User: The target is an arthropod DUF7153 domain-containing protein, with this sequence: MCNGAGYEEVASIIKPSLDDPIPNRTGYIISAFRVFPGEDREKLEKNWLTWTGARQVYASLPRHLGLRRLTFHKKLFPDGGITYVLMCECSALVQHVTEALVFVDHLRARCCGYTALYRPVDVF

The starting nanobody, numbered sequentially along its chain, is: DVQLVESGGGLVNPGGSLRLSCAASGRTFSRYDMGWFRQAPGKEREFVVAIPWFLTGNDAVSLEGRFTISRDNAKNTVYLQINSLRPEDTAVYYCASTKNDDDGPYDEESLYVYWGQGTLVTVSS

Backbone model:
Amino acid sequence: MCNGAGYEEVASIIKPSLDDPIPNRTGYIISAFRVFPGEDREKLEKNWLTWTGARQVYASLPRHLGLRRLTFHKKLFPDGGITYVLMCECSALVQHVTEALVFVDHLRARCCGYTALYRPVDVF
Amino acid sequence: DVQLVESGGGLVNPGGSLRLSCAASGRTFSRYDMGWFRQAPGKEREFVVAIPWFLTGNDAVSLEGRFTISRDNAKNTVYLQINSLRPEDTAVYYCASTKNDDDGPYDEESLYVYWGQGTLVTVSS
Repeated sequence: MCNGAGYEEVASIIKPSLDDPIPNRTGYIISAFRVFPGEDREKLEKNWLTWTGARQVYASLPRHLGLRRLTFHKKLFPDGGITYVLMCECSALVQHVTEALVFVDHLRARCCGYTALYRPVDVF
Repeated sequence: DVQLVESGGGLVNPGGSLRLSCAASGRTFSRYDMGWFRQAPGKEREFVVAIPWFLTGNDAVSLEGRFTISRDNAKNTVYLQINSLRPEDTAVYYCASTKNDDDGPYDEESLYVYWGQGTLVTVSS
């Protein structure tokens, strides 16, 4: 929902041959992090794997949820603040929402951001 | 002990691409996180990108749309693909390896215990 509204991709974990169409049951685990003006943006962006929970997602997300890619985005605000977003695209998330919520609870316990599940094709 | 040897550096034109290799020997390569650093003339060495040990197969980490690190555990080799090269990318590039699965910040040089000799990348203007 909010991932395309002026956000810029900064980093990703990608599979080189991921050209397949997005499966119909695709959903997202999305974490958002608000960063105050004056933080070292270069350091945060270079270390995204550790502080966002991306490392934990890739290592520990149940495989049947179908992690396709992790992408890391930023949006700059006029006040000098930044919001960072970690998007975890899962091809079978809709089929396994309960397991996804359990994993989200583990992320919430370990990360300082706001994490939730999203379905990008939901009727709004 | 792990020995790291970088290769693939050279002279390239702006906007070009280059693939650096880091061949590892010694212990099991697949248990170490790997990183790339660079040092431009007259500057401190800086972190470029890292890849956790558990990213296997053809998975890769991409940063800033220009730097992609990948690993091939069968060949004990880590790669750095640099695209859209700029004169500011001119530097000696170093491959480095951690000793264990430490959750420390990847930009901290003290996390890395094994270092290669470096390979020079020169981007002409």

Reply: Every structure and effect on binding here is a computational judgment from a model's assessment of the interface, not a measurement.

User: What does mutating the binder's asparagine 58 to isoleucine do?

Reply: It is predicted to be severely damaging. Asn58, in CDR2, rests against target Pro16. The variant cannot be placed reliably on the target, so its contacts offer no explanation.

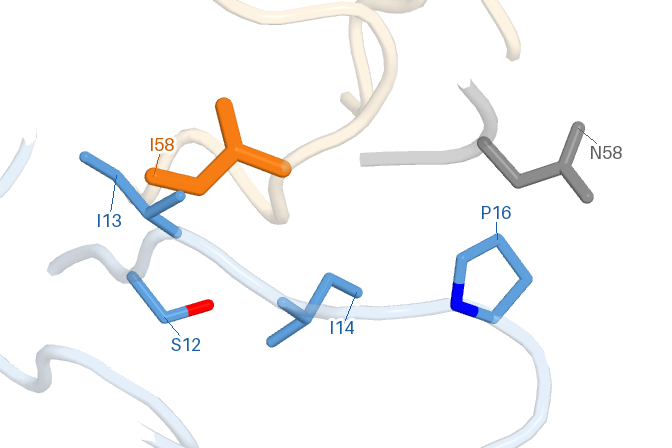
Asparagine 58 (gray) to isoleucine (orange), overlaid on the earlier pose, with target Ser12, Ile13, Ile14 and Pro16 in blue. The close-ups each come from a single predicted structure, whose polar contacts are dashed; some don't hold up in repeat predictions, and the text doesn't count them.

User: And glycine 104 to alanine, in CDR3?

Reply: This is predicted to be advantageous, and the variant becomes the current lead. Either residue only grazes target Thr50, but binder Asn100 gains a backbone hydrogen bond to target Arg55, and binder Tyr106 now packs against that arginine. Alanine, being less flexible, may steady the loop.

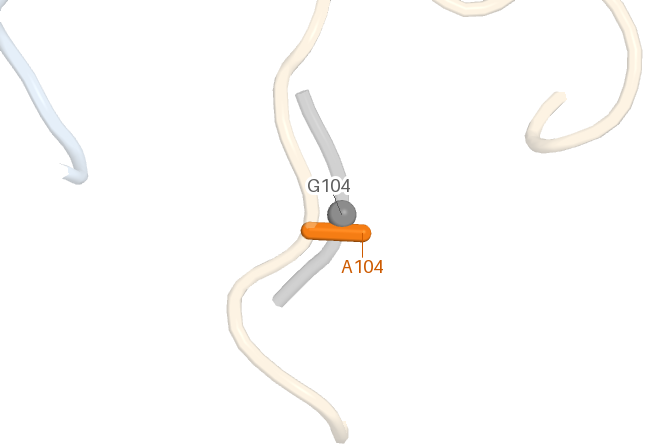
Glycine 104 to alanine, with no target residue close enough to draw.

User: What about aspartate 59 to valine, in CDR2?

Reply: The mutation is predicted to be tolerated, leaving the lead unchanged. Asp59 forms a salt bridge with target Lys15 and a hydrogen bond to target Tyr58. Valine packs against both instead, which may compensate.

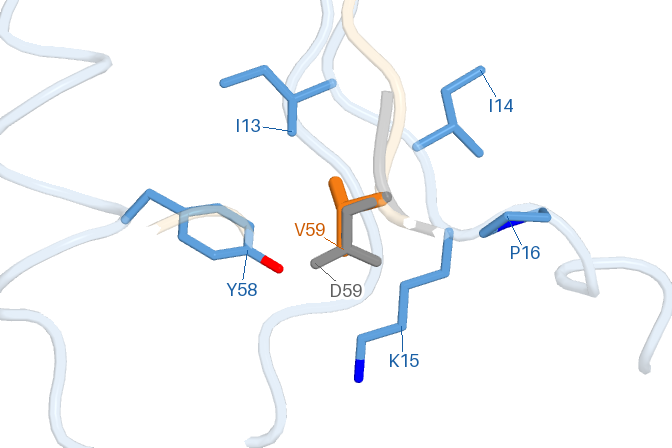
Aspartate 59 to valine, near target Lys15 and Tyr58.

User: How does aspartate 103 to glutamate fare?

Reply: It is predicted to be neutral and is not kept. The longer CDR3 side chain retains the salt bridge to target Arg55 and leans on that residue, while giving up target Thr50 and a bridge to target Arg110.

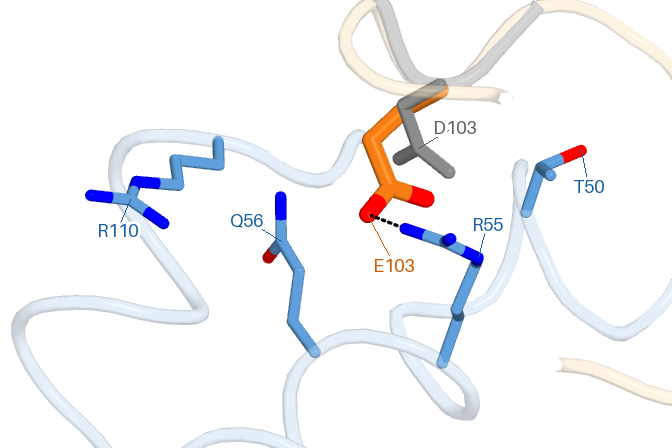
Aspartate 103 to glutamate, with target Thr50, Arg55 and Arg110.

User: In CDR1, what about aspartate 33 to asparagine?

Reply: Predicted binding hardly moves, so the lead stays. The salt bridge to target Arg55 disappears, as do polar framework contacts with target Lys46. New packing elsewhere, including binder Val61 against target Leu49, may offset this.

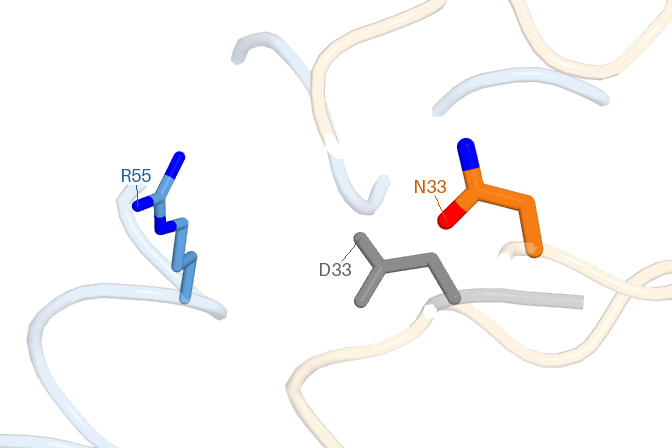
Aspartate 33 to asparagine, beside target Arg55.

User: And aspartate 103 to asparagine?

Reply: That is predicted to be tolerated, without displacing the lead. Asparagine loses the salt bridges to target Arg55 and Arg110, but stays against target Thr50 and hydrogen-bonds to its backbone. A charge here seems optional.

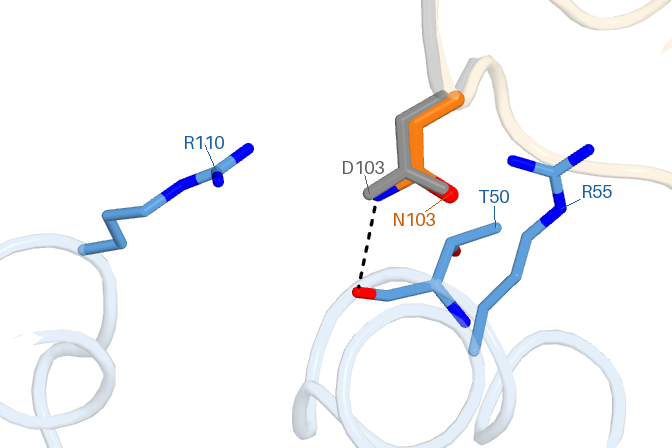
Aspartate 103 to asparagine, with target Thr50, Arg55 and Arg110.

User: What happens with phenylalanine 54 to tryptophan, in CDR2?

Reply: The prediction is that it is damaging. Phe54 nestles against the target's helical Arg55, Tyr58 and Ala59. With tryptophan the binder adopts another pose, with the ring meeting target Arg63, Gly66 and Leu67 and hydrogen-bonding to the Leu67 backbone. The larger ring probably fits the original site poorly.

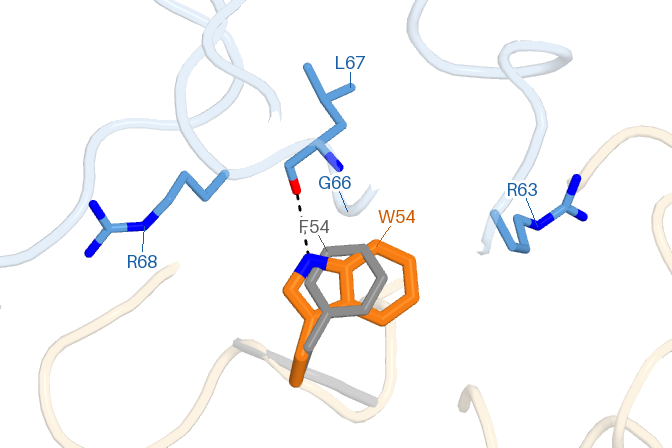
Phenylalanine 54 to tryptophan, with the old binder overlaid on the new pose near target Arg63, Gly66 and Leu67.

User: How about asparagine 100 to aspartate, in CDR3?

Reply: It is predicted to be damaging. The backbone hydrogen bond to target Arg55 goes, binder Asp102 replaces Asp103 as a partner of that arginine, and binder Tyr106 stops packing against it. An extra charge in an already acidic loop may rearrange it unfavorably.

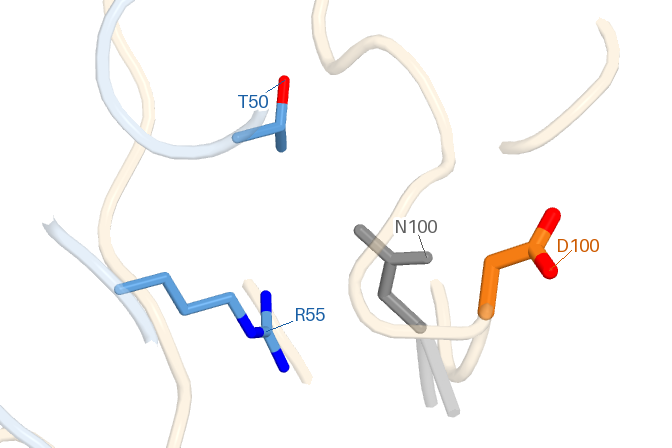
Asparagine 100 to aspartate, with target Thr50 and Arg55.

User: And proline 105 to aspartate, in the same loop?

Reply: A neutral result is predicted, and the lead stands. Proline only brushes target Asn47 and Thr50, whereas aspartate packs against Asn47 and forms a salt bridge with target Lys43. Losing binder Asn100's bond to target Arg55 may cancel that gain.

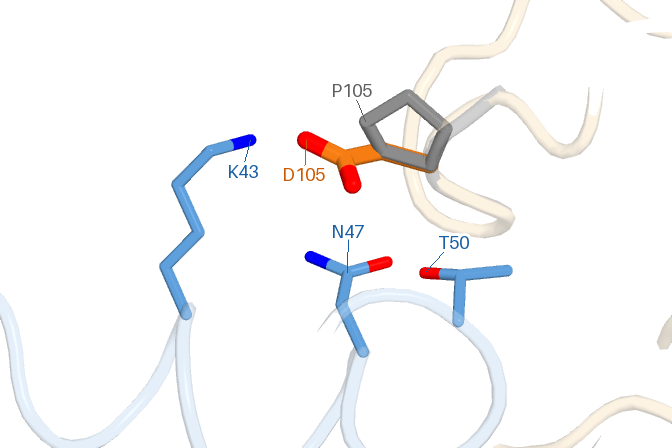
Proline 105 to aspartate, near target Lys43, Asn47 and Thr50.

User: What does proline 52 to alanine do?

Reply: This CDR2 mutation is predicted to be highly damaging. Pro52 sits against target Leu49 and Arg55, while alanine leaves Leu49 and scarcely reaches Arg55. Binder Asp103 also trades target Thr50 for a hydrogen bond to target Gln56.

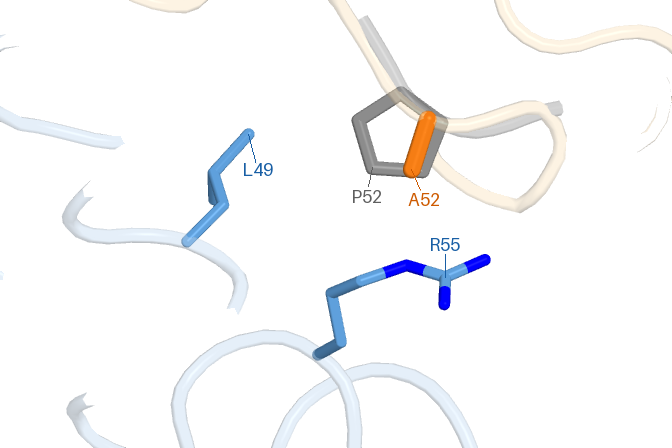
Proline 52 to alanine, with target Leu49 and Arg55.

User: And proline 52 to threonine?

Reply: Again the predicted damage is severe. The same packing goes, along with binder Glu46's salt bridge to target Lys46. Since neither replacement serves, the proline ring probably supplies both a snug nonpolar fit and the loop's shape.

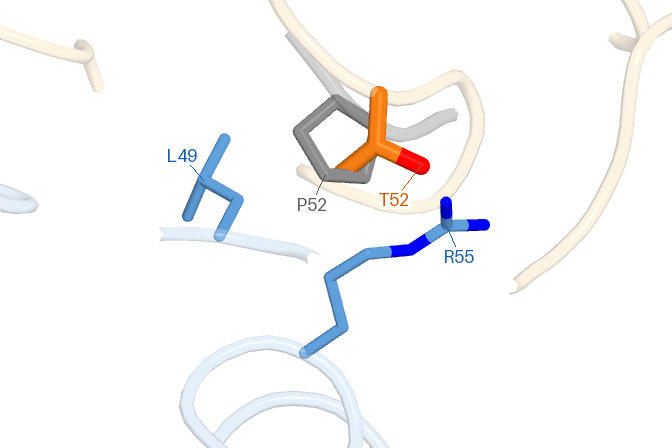
Proline 52 to threonine, with target Leu49 and Arg55.

User: What about aspartate 59 to tyrosine?

Reply: It is predicted to be very damaging. Tyrosine abandons target Lys15 and Tyr58 for target Ile13, and binder Ala60 and Ser62 lose their backbone hydrogen bonds with target Ile14 and Ser12. Because valine is tolerated here, bulk disturbing the strand pairing is a likelier cause than lost charge.

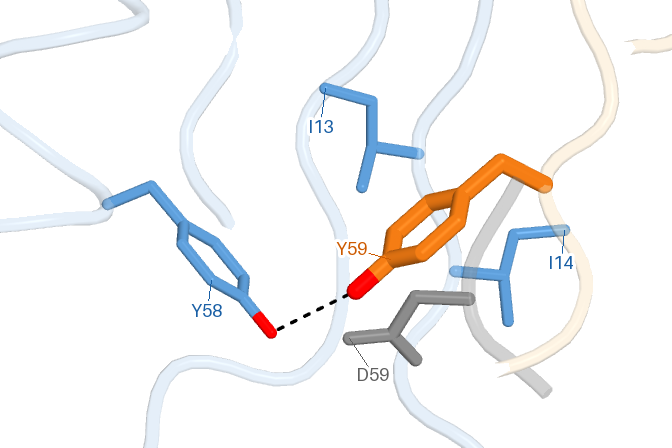
Aspartate 59 to tyrosine, with the old binder overlaid on the new pose by target Ile13, Ile14 and Tyr58.

User: How does tryptophan 53 to glutamate fare, in CDR2?

Reply: The variant is predicted to be tolerated but is not adopted. Trp53 only skims target Arg55, and glutamate finds no lasting partner, so little seems at stake. Binder Asp103 loses its bridge to target Arg110 without evident cost.

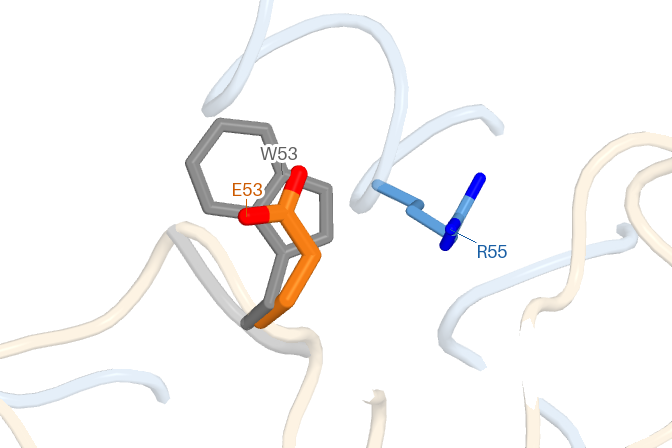
Tryptophan 53 to glutamate, near target Arg55.

User: And leucine 55 to isoleucine, nearby?

Reply: This mutation is predicted to be advantageous and joins Ala104 in the current lead. Both isomers lie against target Ile13 and Tyr58, so the contacts do not explain the gain. Branching closer to the backbone may suit this hydrophobic patch.

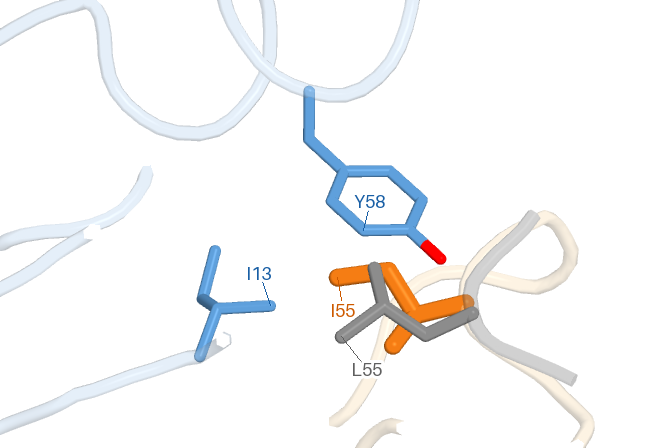
Leucine 55 to isoleucine, with target Ile13 and Tyr58.

User: What happens with glutamate 108 to proline, in CDR3?

Reply: A strongly damaging effect is predicted. The salt bridge to target Lys43 vanishes, the pose shifts, and binder Pro52 and Asn100 lose their hold on target Arg55. Proline's constrained backbone may distort the loop.

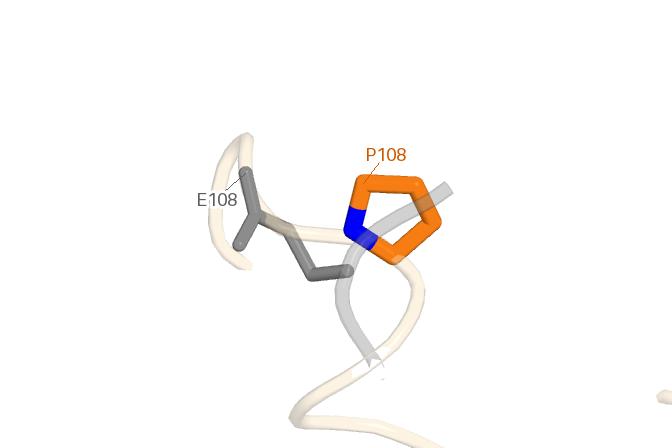
Glutamate 108 to proline, with the old binder overlaid on the new pose and no target residue close enough to draw.

User: What about threonine 56 to alanine?

Reply: It is predicted to be neutral, so the lead is unchanged. This CDR2 threonine hardly meets target Tyr58, and alanine makes no steady contact, suggesting a peripheral position.

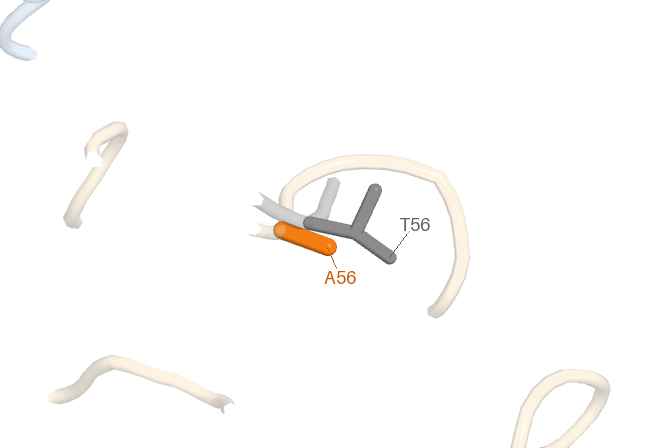
Threonine 56 to alanine, with no target residue near enough to show.

User: And proline 105 to threonine?

Reply: This is predicted to be tolerated and is not carried forward. Like proline, threonine grazes target Asn47, and it also brushes target Lys43. Binder Ala104 gains a backbone hydrogen bond to target Thr50 while binder Asp33 and Glu46 lose their salt bridges, apparently part of an even trade.

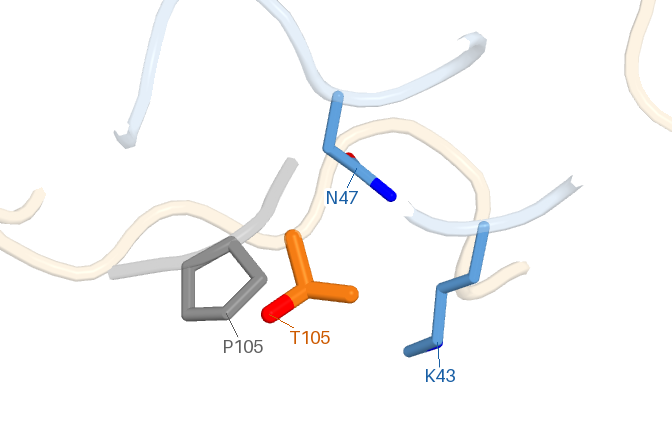
Proline 105 to threonine, near target Lys43 and Asn47.

User: How about glutamate 108 to aspartate?

Reply: Predicted binding is about the same, and the lead holds. The shorter side chain loses the salt bridge to target Lys43, which suggests that proline's harm here comes from backbone geometry more than from the missing bridge.

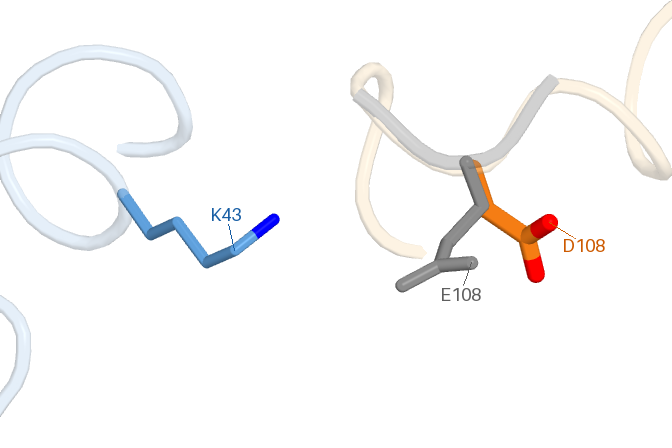
Glutamate 108 to aspartate, with target Lys43.

User: Which design is best overall?

Reply: The current lead, combining glycine 104 to alanine and leucine 55 to isoleucine, is predicted to bind far better than the start, with a confidently modelled interface. Its sequence is: DVQLVESGGGLVNPGGSLRLSCAASGRTFSRYDMGWFRQAPGKEREFVVAIPWFITGNDAVSLEGRFTISRDNAKNTVYLQINSLRPEDTAVYYCASTKNDDDAPYDEESLYVYWGQGTLVTVSS

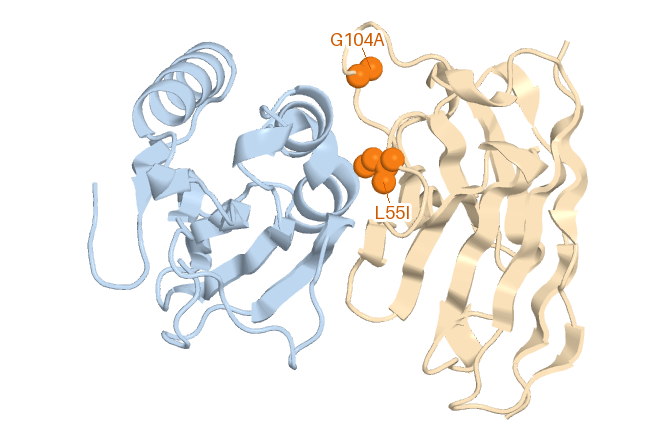
The final complex, with the target pale blue, the binder pale orange, and binder Ala104 and Ile55 as orange spheres.

User: What does this target want from a binder?

Reply: The predictions favor closely fitted hydrophobic side chains in CDR2: Pro52 against target Leu49 and Arg55, Phe54 against target Arg55, Tyr58 and Ala59, and Ile55 against target Ile13 and Tyr58. They also favor keeping binder Asn58 and a compact residue at 59, beside the framework backbone that pairs with the target's strand.

In CDR3 they favor uncharged Asn100 and alanine over glycine at 104. Binder Tyr106 covers target Leu49, Thr50 and Arg55, and binder Asp107 engages target Lys43 and Asn47, though no variant tests either. The salt bridges from binder positions 33, 59, 103 and 108 appear individually dispensable. What the predictions disfavor is replacing Pro52, putting larger rings at 54 or 59, and introducing isoleucine at 58, aspartate at 100 or proline at 108.